Q: What is the target?

A: An archaeal transcriptional regulator of the ArsR family, or possibly one domain of it.

Q: The binder is an antibody Fv, with heavy (HC) and light (LC) chains each numbered sequentially.

Target: MSRCSKENLEKIKANILRIIYDESPKAISALEIANIEVRDKEFVLKLLREMEMSNLVKNVTNKFSRKSYWAMTDQTYNKYKELL

Starting binder: VH: DVQLQESGPSLVKPSQTLSLTCSVTGDSITNHQWSWIRKFPGNRLEYMGYVDSSGGTLYNPSLKSRISITRDTSKNQYYLDLNSVTTEDTATYYCANHRLSYWGQGTLVTVSA VL: DIVLTQSPATLSVTPGNSVSLSCRASQSIDPFLHWYQQKSHESPRLLIKYARIRVSGIPSRFRGRGRGTRFRLSINSVETEDFGMYFCQQNGEFPLTFGGGTKLEIK

In silico complex, binder last:
């Protein structure tokens, strides 16, 4: 069974953050992110929830939607842009 | 849906400021980030910079203090100002969204004495 | 800045044949590589986003692939409307950069 190293996990999160940045201010679904990263959707969802707990992203899903949608917090967007 | 149209002078003299307008229809400019790109003779493309949904900007370091991108949300337009131009700034200028999926038709600006 | 090197500079092909265009990045940018077509007197048209995802409305004969620093655009059974310039573009690092282009022309 392969295991995602801590370094690989952080790279995947960094890619997710960049994808979300590029879509700003519009939200992007976890399914689309998973397709871009060529990863399992549930794995991507786990990472997104971890990133939400760290206040990097926010879940902006309409409560009537079965697909989750994600965006950067305003704080994260501004900080990310400064580091470009 | 989204359409972009560049407008401005086709001829600018060296040392002057090149000023262009991008008019956006089909969506509000606050829903996207907006870029300027130019294509030099010989098919070389250069990304110039963008303005984000809050009006903040980020510019290609190669253009440094020469470039300014601004917007007017009431007119649904954004603008390019490029100061102190030389003949090397002769190019076709495009406006586009940040993802570069919607492009204007482009406008040729010639810098000549 | 990230340099994108496209090859060949010009590719001559008879319609109906298949081609593959190359884009090499100076450092790893996967998946942040995108492909554009620009025909004479037209604006660039996005074909492939994120290395391999065909944009809505783009014919299935266009296919992108690649990882790390090496990327390719395939066009199966080239049609006459496919002739023109093709550019790769990266947004893995600011500033965004473009390759020098490949001209696809009729043989």
């Amino acid at each position: 069974m392969s295991r995602c190293s801590k370094e690989n996990l952080e790279k995947i999160k960094a890619n997710i953050l960049r994808i979300i940045y590029d879509e700003s201010p519009k939200a992007i679904s976890a399914l689309e992110i998973a397709n871009i990263e060529v990863r399992d959707k549930e794995f991507v969802l786990k990472l997104l929830r971890e990133m939400e707990m760290s206040n990097l992203v926010k879940n902006v899903t309409n409560k009537f939607s079965r697909k989750s949608y994600w965006a950067m917090t305003d704080q994260t967007y501004n900080k990310y842009k400064e580091l470009l | 849906d989204v359409q972009l149209q560049e407008s401005g002078p086709s001829l600018v003299k060296p040392s002057q400021t090149l000023s262009l307008t991008c008019s956006v229809t089909g969506d509000s400019i606050t829903n996207h980030q907006w870029s300027w790109i130019r294509k030099f003779p010989g098919n070389r493309l250069e990304y110039m910079g963008y303005v984000d949904s809050s009006g903040g900007t980020l510019y290609n370091p190669s253009l440094k203090s020469r470039i300014s991108i601004t917007r007017d949300t009431s007119k649904n337009q954004y603008y390019l100002d490029l100061n102190s131009v030389t003949t090397e700034d002769t190019a076709t200028y495009y406006c586009a969204n940040h993802r570069l999926s919607y492009w204007g038709q482009g406008t040729l600006v010639t810098v000549s004495a | 800045d990230i340099v994108l090197t496209q090859s060949p500079a010009t590719l001559s092909v008879t319609p109906g044949n298949s081609v593959s265009l190359s884009c090499r990045a100076s450092q790893s940018i996967d998946p942040f590589l995108h492909w554009y077509q620009q025909k004479s007197h037209e604006s660039p048209r996005l074909l492939i986003k994120y290395a391999r995802i065909r944009v809505s409305g783009i014919p299935s004969r266009f296919r992108g692939r690649g990882r790390g620093t090496r990327f390719r655009l395939s066009i199966n059974s080239v049609e006459t409307e496919d002739f023109g310039m093709y550019f790769c573009q990266q947004n893995g690092e600011f500033p965004l950069t473009f390759g020098g282009g490949t001209k696809l022309e009729i043989k």

Where is the site?

A: It spans target residues N15 to K26, E32 to V38, and Y77 to L84, mostly in helices. Binder residues always carry HC or LC. All structures and binding outcomes here are computed, not measured. Each candidate is compared with the reference, the best design so far.

Q: LC F32, in CDR-L1, rests against target N15, R18 and I19. Is LC F32P likely to gain or lose affinity?

A: Likely to lose a great deal. Proline keeps no steady contact, probably because its small ring cannot cover that patch.

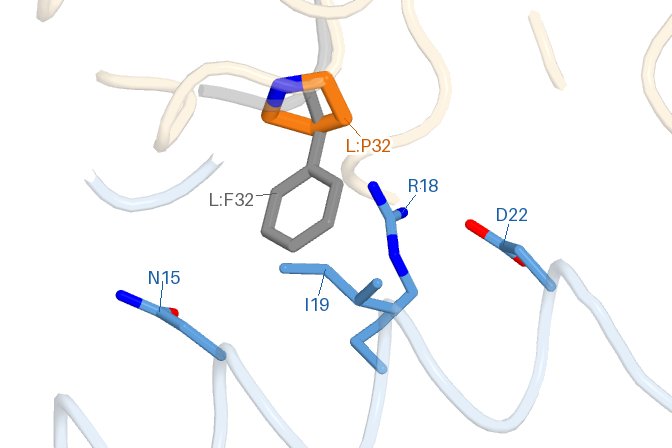
LC F32P beside target N15, R18, I19 and D22, with the old side chain gray, the new one orange and the target blue. In every panel, a dashed line is a polar contact in that particular model; only those that persist from model to model count as bonds in the text.

Q: LC I53, in CDR-L2, lies against target N35 and I36. Would LC I53H help or hurt?

A: Hurt badly, by prediction. Histidine hydrogen-bonds to target E32 instead, apparently a poor trade for nonpolar packing.

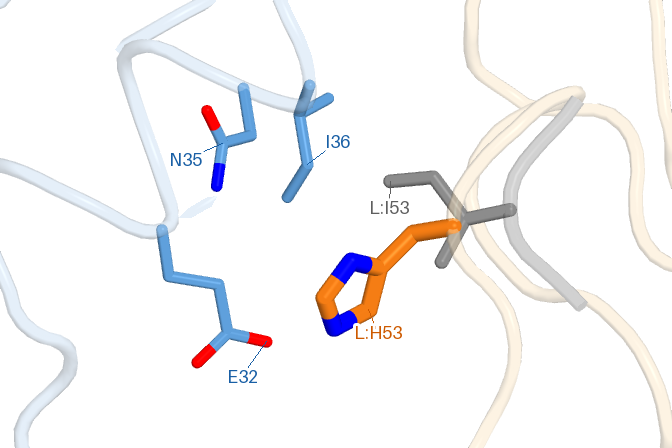
LC I53H with target E32, N35 and I36.

Q: The backbone of HC G56 hydrogen-bonds to target K81, and LC Y50 touches I36. How does binding shift with HC G56Q + LC Y50M?

A: Predicted binding shifts sharply downward. No reliable complex emerges, and either mutation could be responsible.

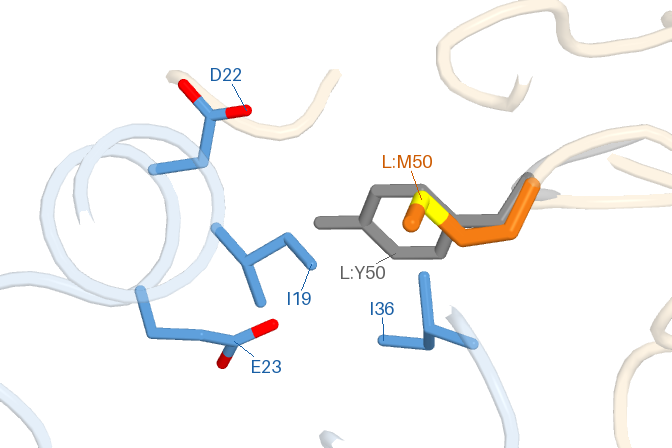
LC Y50M laid onto the earlier pose, with target I19, D22, E23 and I36.

Q: HC N31, in CDR-H1, only grazes target P25 and K26. Does HC N31P gain or lose affinity?

A: It is expected to lose. Proline still brushes P25, and the contacts don't explain the drop; it may constrain the loop.

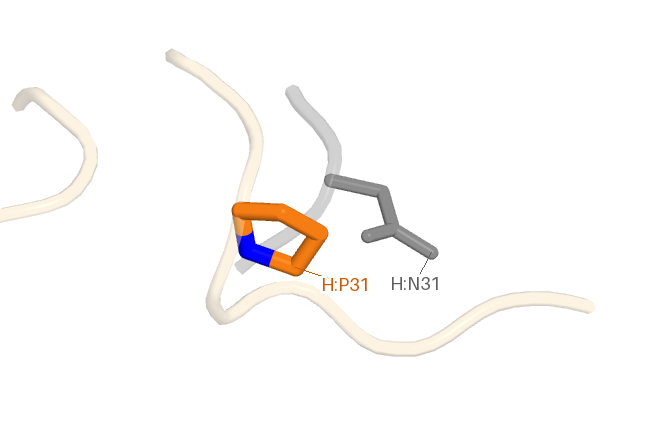
HC N31P, with the old binder laid onto the new pose and no target residue close enough to draw.

Q: Would HC N31S, at that same lightly touching position, help or hurt?

A: Neither, in the prediction. Serine skims the same residues, so a small polar side chain seems adequate. The reference stays.

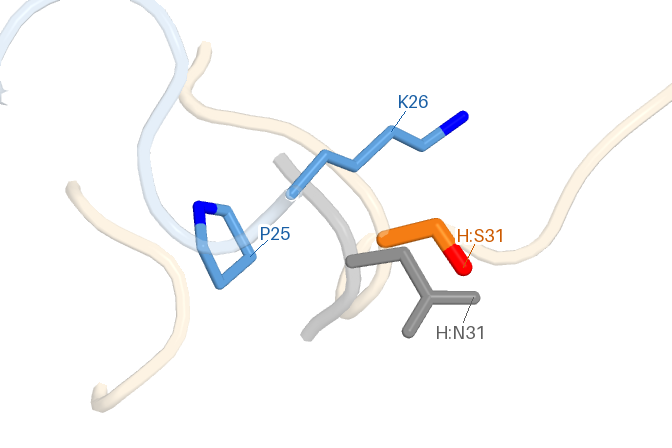
HC N31S with target P25 and K26.

Q: LC F32 covers target N15, R18 and I19, while LC N91, in CDR-L3, hydrogen-bonds to D22. How does binding shift with LC F32Y + LC N91F?

A: Far downward, as modelled, with no trustworthy pose. Both side chains grow and may crowd the helix, but their effects can't be separated.

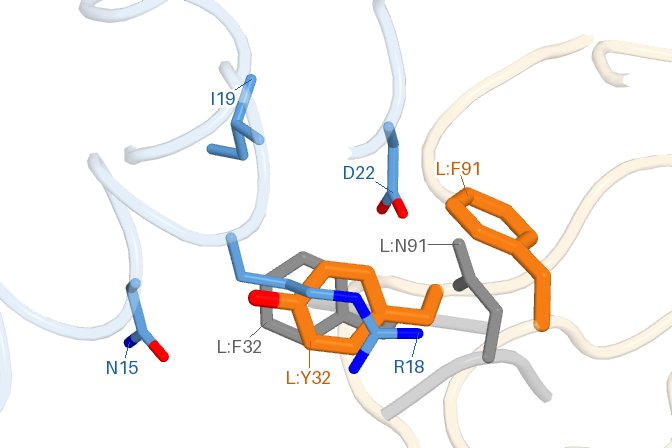
LC F32Y + LC N91F with target N15, R18, I19 and D22.

Q: LC F94, in CDR-L3, contacts target L84. Is LC F94H likely to gain or lose affinity?

A: Likely to gain, and it becomes the reference. Histidine keeps the L84 contact, and HC H98 now meets target D22. A smaller, more polar ring may let the chains settle differently, though the local contact offers no explanation.

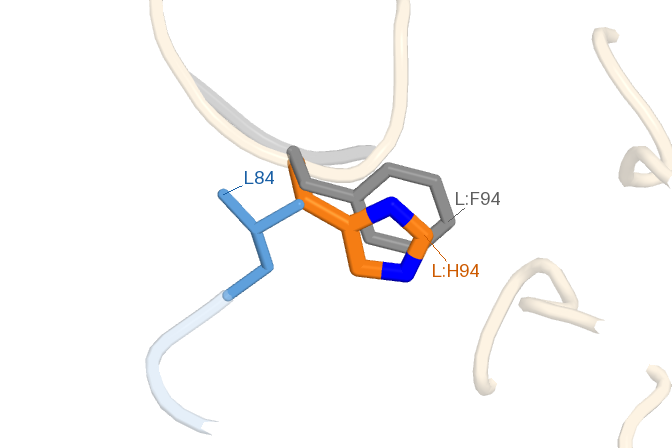
LC F94H with target L84.

Q: HC D52, in CDR-H2, sits against target Y77 and forms a salt bridge with K81. Would HC D52S help or hurt?

A: It is predicted to hurt greatly. Serine holds no steady contact, the binder moves, and HC Q33 and HC Y50 lose hydrogen bonds to the target. The charge pair may anchor this side.

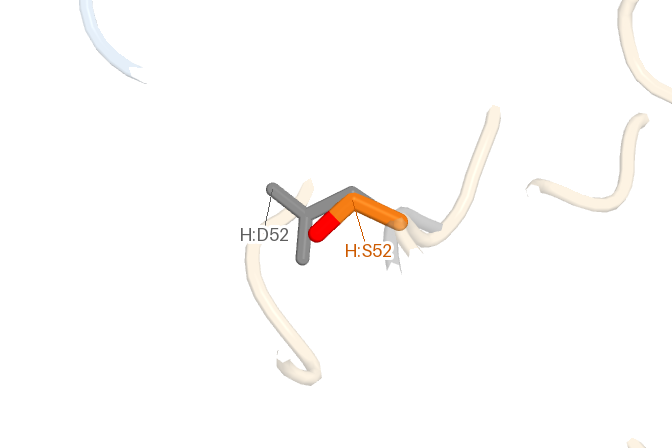
HC D52S, with the old binder laid onto the new pose and no target residue near enough to show.

Q: HC Q33, in CDR-H1, hydrogen-bonds to target Y77 and the backbone of S24. How does binding shift with HC Q33F?

A: Upward, by prediction, so this is carried forward. Phenylalanine packs against S24, P25 and Y77, and HC Y50 picks up a hydrogen bond to Y77. Proline and tyrosine rings plausibly favor an aromatic neighbor over a polar one.

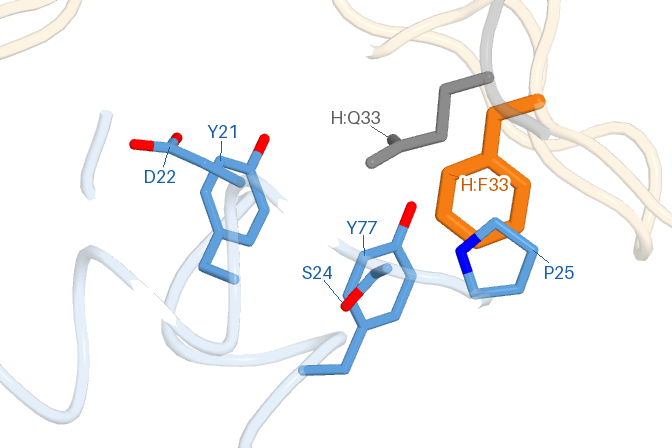
HC Q33F with target Y21, D22, S24, P25 and Y77.

Q: HC H32 hardly reaches target P25, and LC N91 hydrogen-bonds to D22 and, through its backbone, R18. Does HC H32D + LC N91S gain or lose affinity?

A: It is expected to gain, and both mutations join the reference. Aspartate packs against P25, serine keeps both bonds, and HC H98 bonds to the target's S24 backbone. HC R99 loses its salt bridge with target E23, but also an unfavorable approach to positively charged K26. Neither mutation can be credited alone.

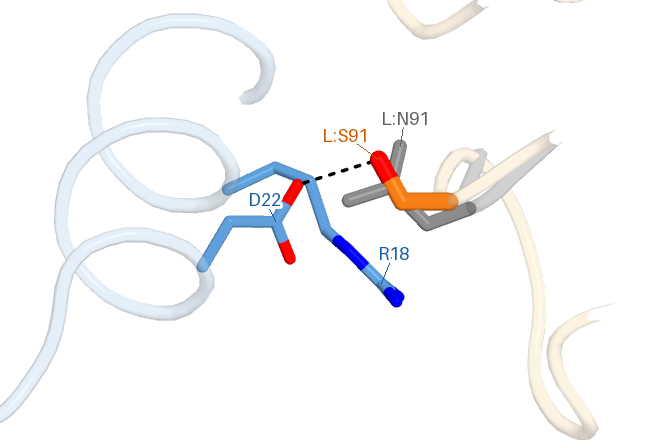
LC N91S with target R18 and D22.

Q: HC D32 now leans on target P25, and LC S91 bonds to R18 and D22. Would HC D32I + LC S91Q help or hurt?

A: Hurt considerably, as computed. Isoleucine scarcely meets P25, and glutamine touches D22 without hydrogen-bonding to it. Either loss could matter.

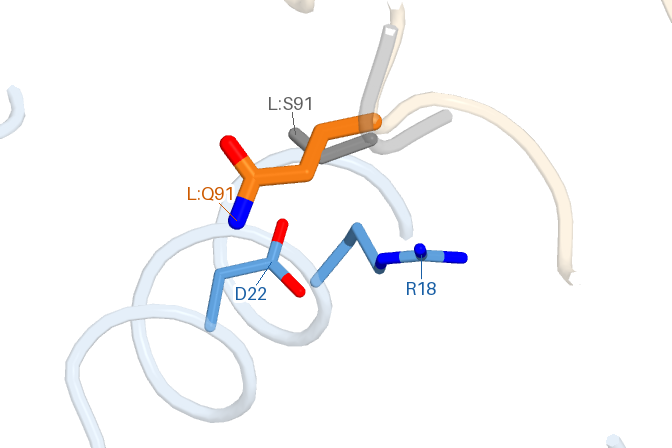
LC S91Q with target R18 and D22.

Q: HC T57, in CDR-H2, just brushes target K81. How does binding shift with HC T57I?

A: Predicted binding holds about level, so the reference stays. Isoleucine is equally peripheral, which probably explains the tolerance.

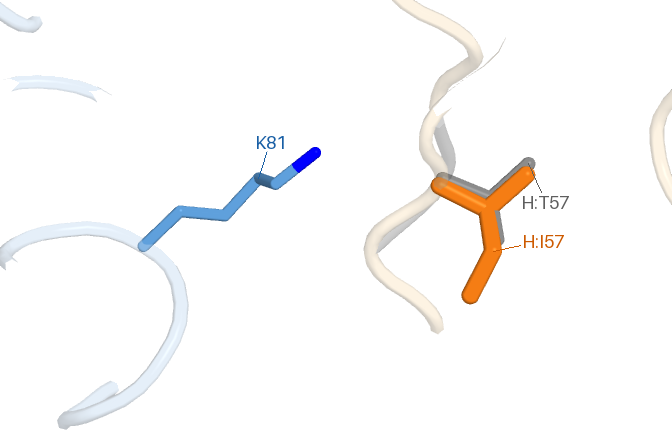
HC T57I with target K81.

Q: HC D52 hydrogen-bonds to target Y77 and pairs with K81. Is HC D52Y likely to gain or lose affinity?

A: Likely to lose heavily. Tyrosine lies against both and bonds to target N78, but the salt bridge disappears, as do HC H98's contact with D22 and bond to S24. Bulk seems no substitute for charge.

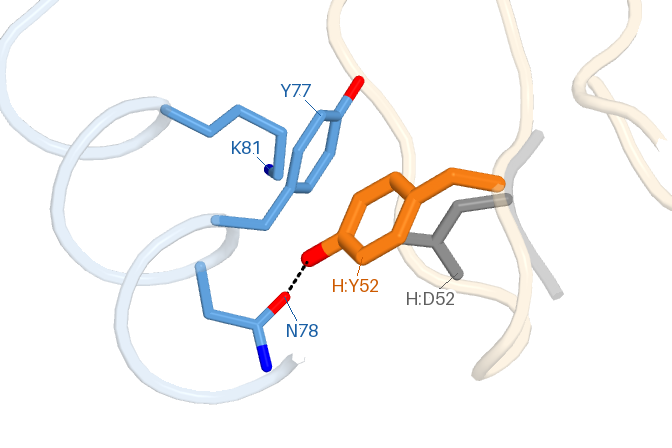
HC D52Y with target Y77, N78 and K81.

Q: HC R99, in CDR-H3, contacts target E23 and K26, while HC D52 holds Y77 and K81. Would HC D52K + HC R99S help or hurt?

A: The prediction is severe harm, with no dependable pose. Lysine could repel K81, and serine could be too short to reach E23, but neither effect is isolated.

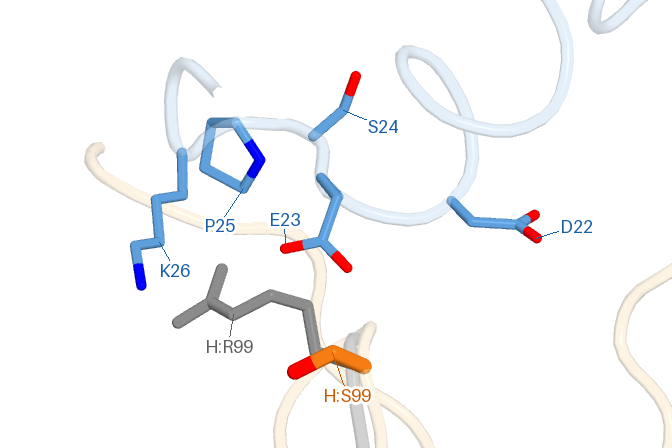
HC R99S laid onto the earlier pose, with target D22, E23, S24, P25 and K26.

Q: HC F33 nestles against target S24, P25 and Y77. How does binding shift with the reversion HC F33Q?

A: Steeply downward, as modelled. Glutamine recovers its hydrogen bonds, but neither it nor HC D32 packs against P25, and HC H98 loses its bond to S24. The ring appears to support its neighbors' contacts too.

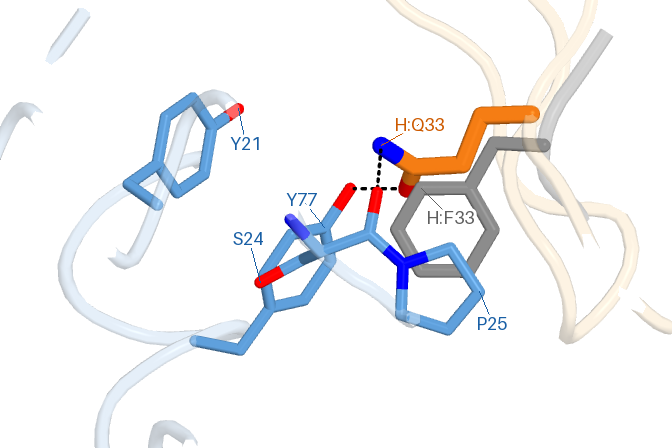
HC F33Q with target Y21, S24, P25 and Y77.

Q: HC D52 engages target Y77 and K81. Does HC D52N gain or lose affinity?

A: A large loss is expected. Asparagine has nearly the same shape and keeps the Y77 hydrogen bond, but not the salt bridge. As with serine and tyrosine, the missing negative charge is the likeliest cause.

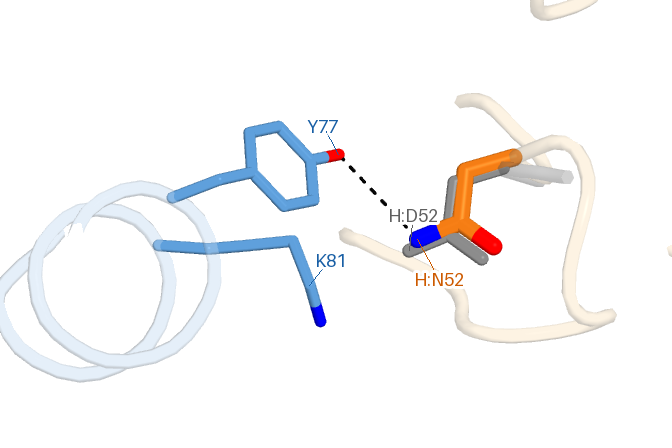
HC D52N with target Y77 and K81.

Q: Which design is best overall?

A: The one carrying HC H32D + HC Q33F + LC N91S + LC F94H. Its modelled interface is confident, and it is predicted to bind far better than the start.

Final binder: VH: DVQLQESGPSLVKPSQTLSLTCSVTGDSITNDFWSWIRKFPGNRLEYMGYVDSSGGTLYNPSLKSRISITRDTSKNQYYLDLNSVTTEDTATYYCANHRLSYWGQGTLVTVSA VL: DIVLTQSPATLSVTPGNSVSLSCRASQSIDPFLHWYQQKSHESPRLLIKYARIRVSGIPSRFRGRGRGTRFRLSINSVETEDFGMYFCQQSGEHPLTFGGGTKLEIK

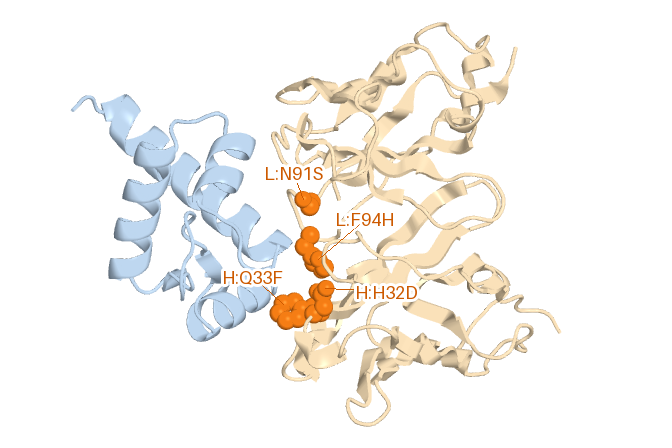
The whole final complex, with the target pale blue, the binder pale orange and side chains that differ from the start as orange spheres.

Q: What does this target want from a binder?

A: The predictions favor aspartate at HC 52, facing target K81, and phenylalanine at HC 33, against S24, P25 and Y77. On the light chain, they favor phenylalanine at LC 32 over target N15, R18 and I19, isoleucine at LC 53 beside N35, and histidine at LC 94 against L84. Aspartate at HC 32 and a small hydrogen-bonding residue at LC 91, facing target D22, are favored as a pair.

HC 31 tolerates serine and HC 57 isoleucine, without predicted benefit. The predictions argue against proline at HC 31 or LC 32, removing the charge at HC 52, and trading the packing at HC 33 or LC 53 for hydrogen bonds.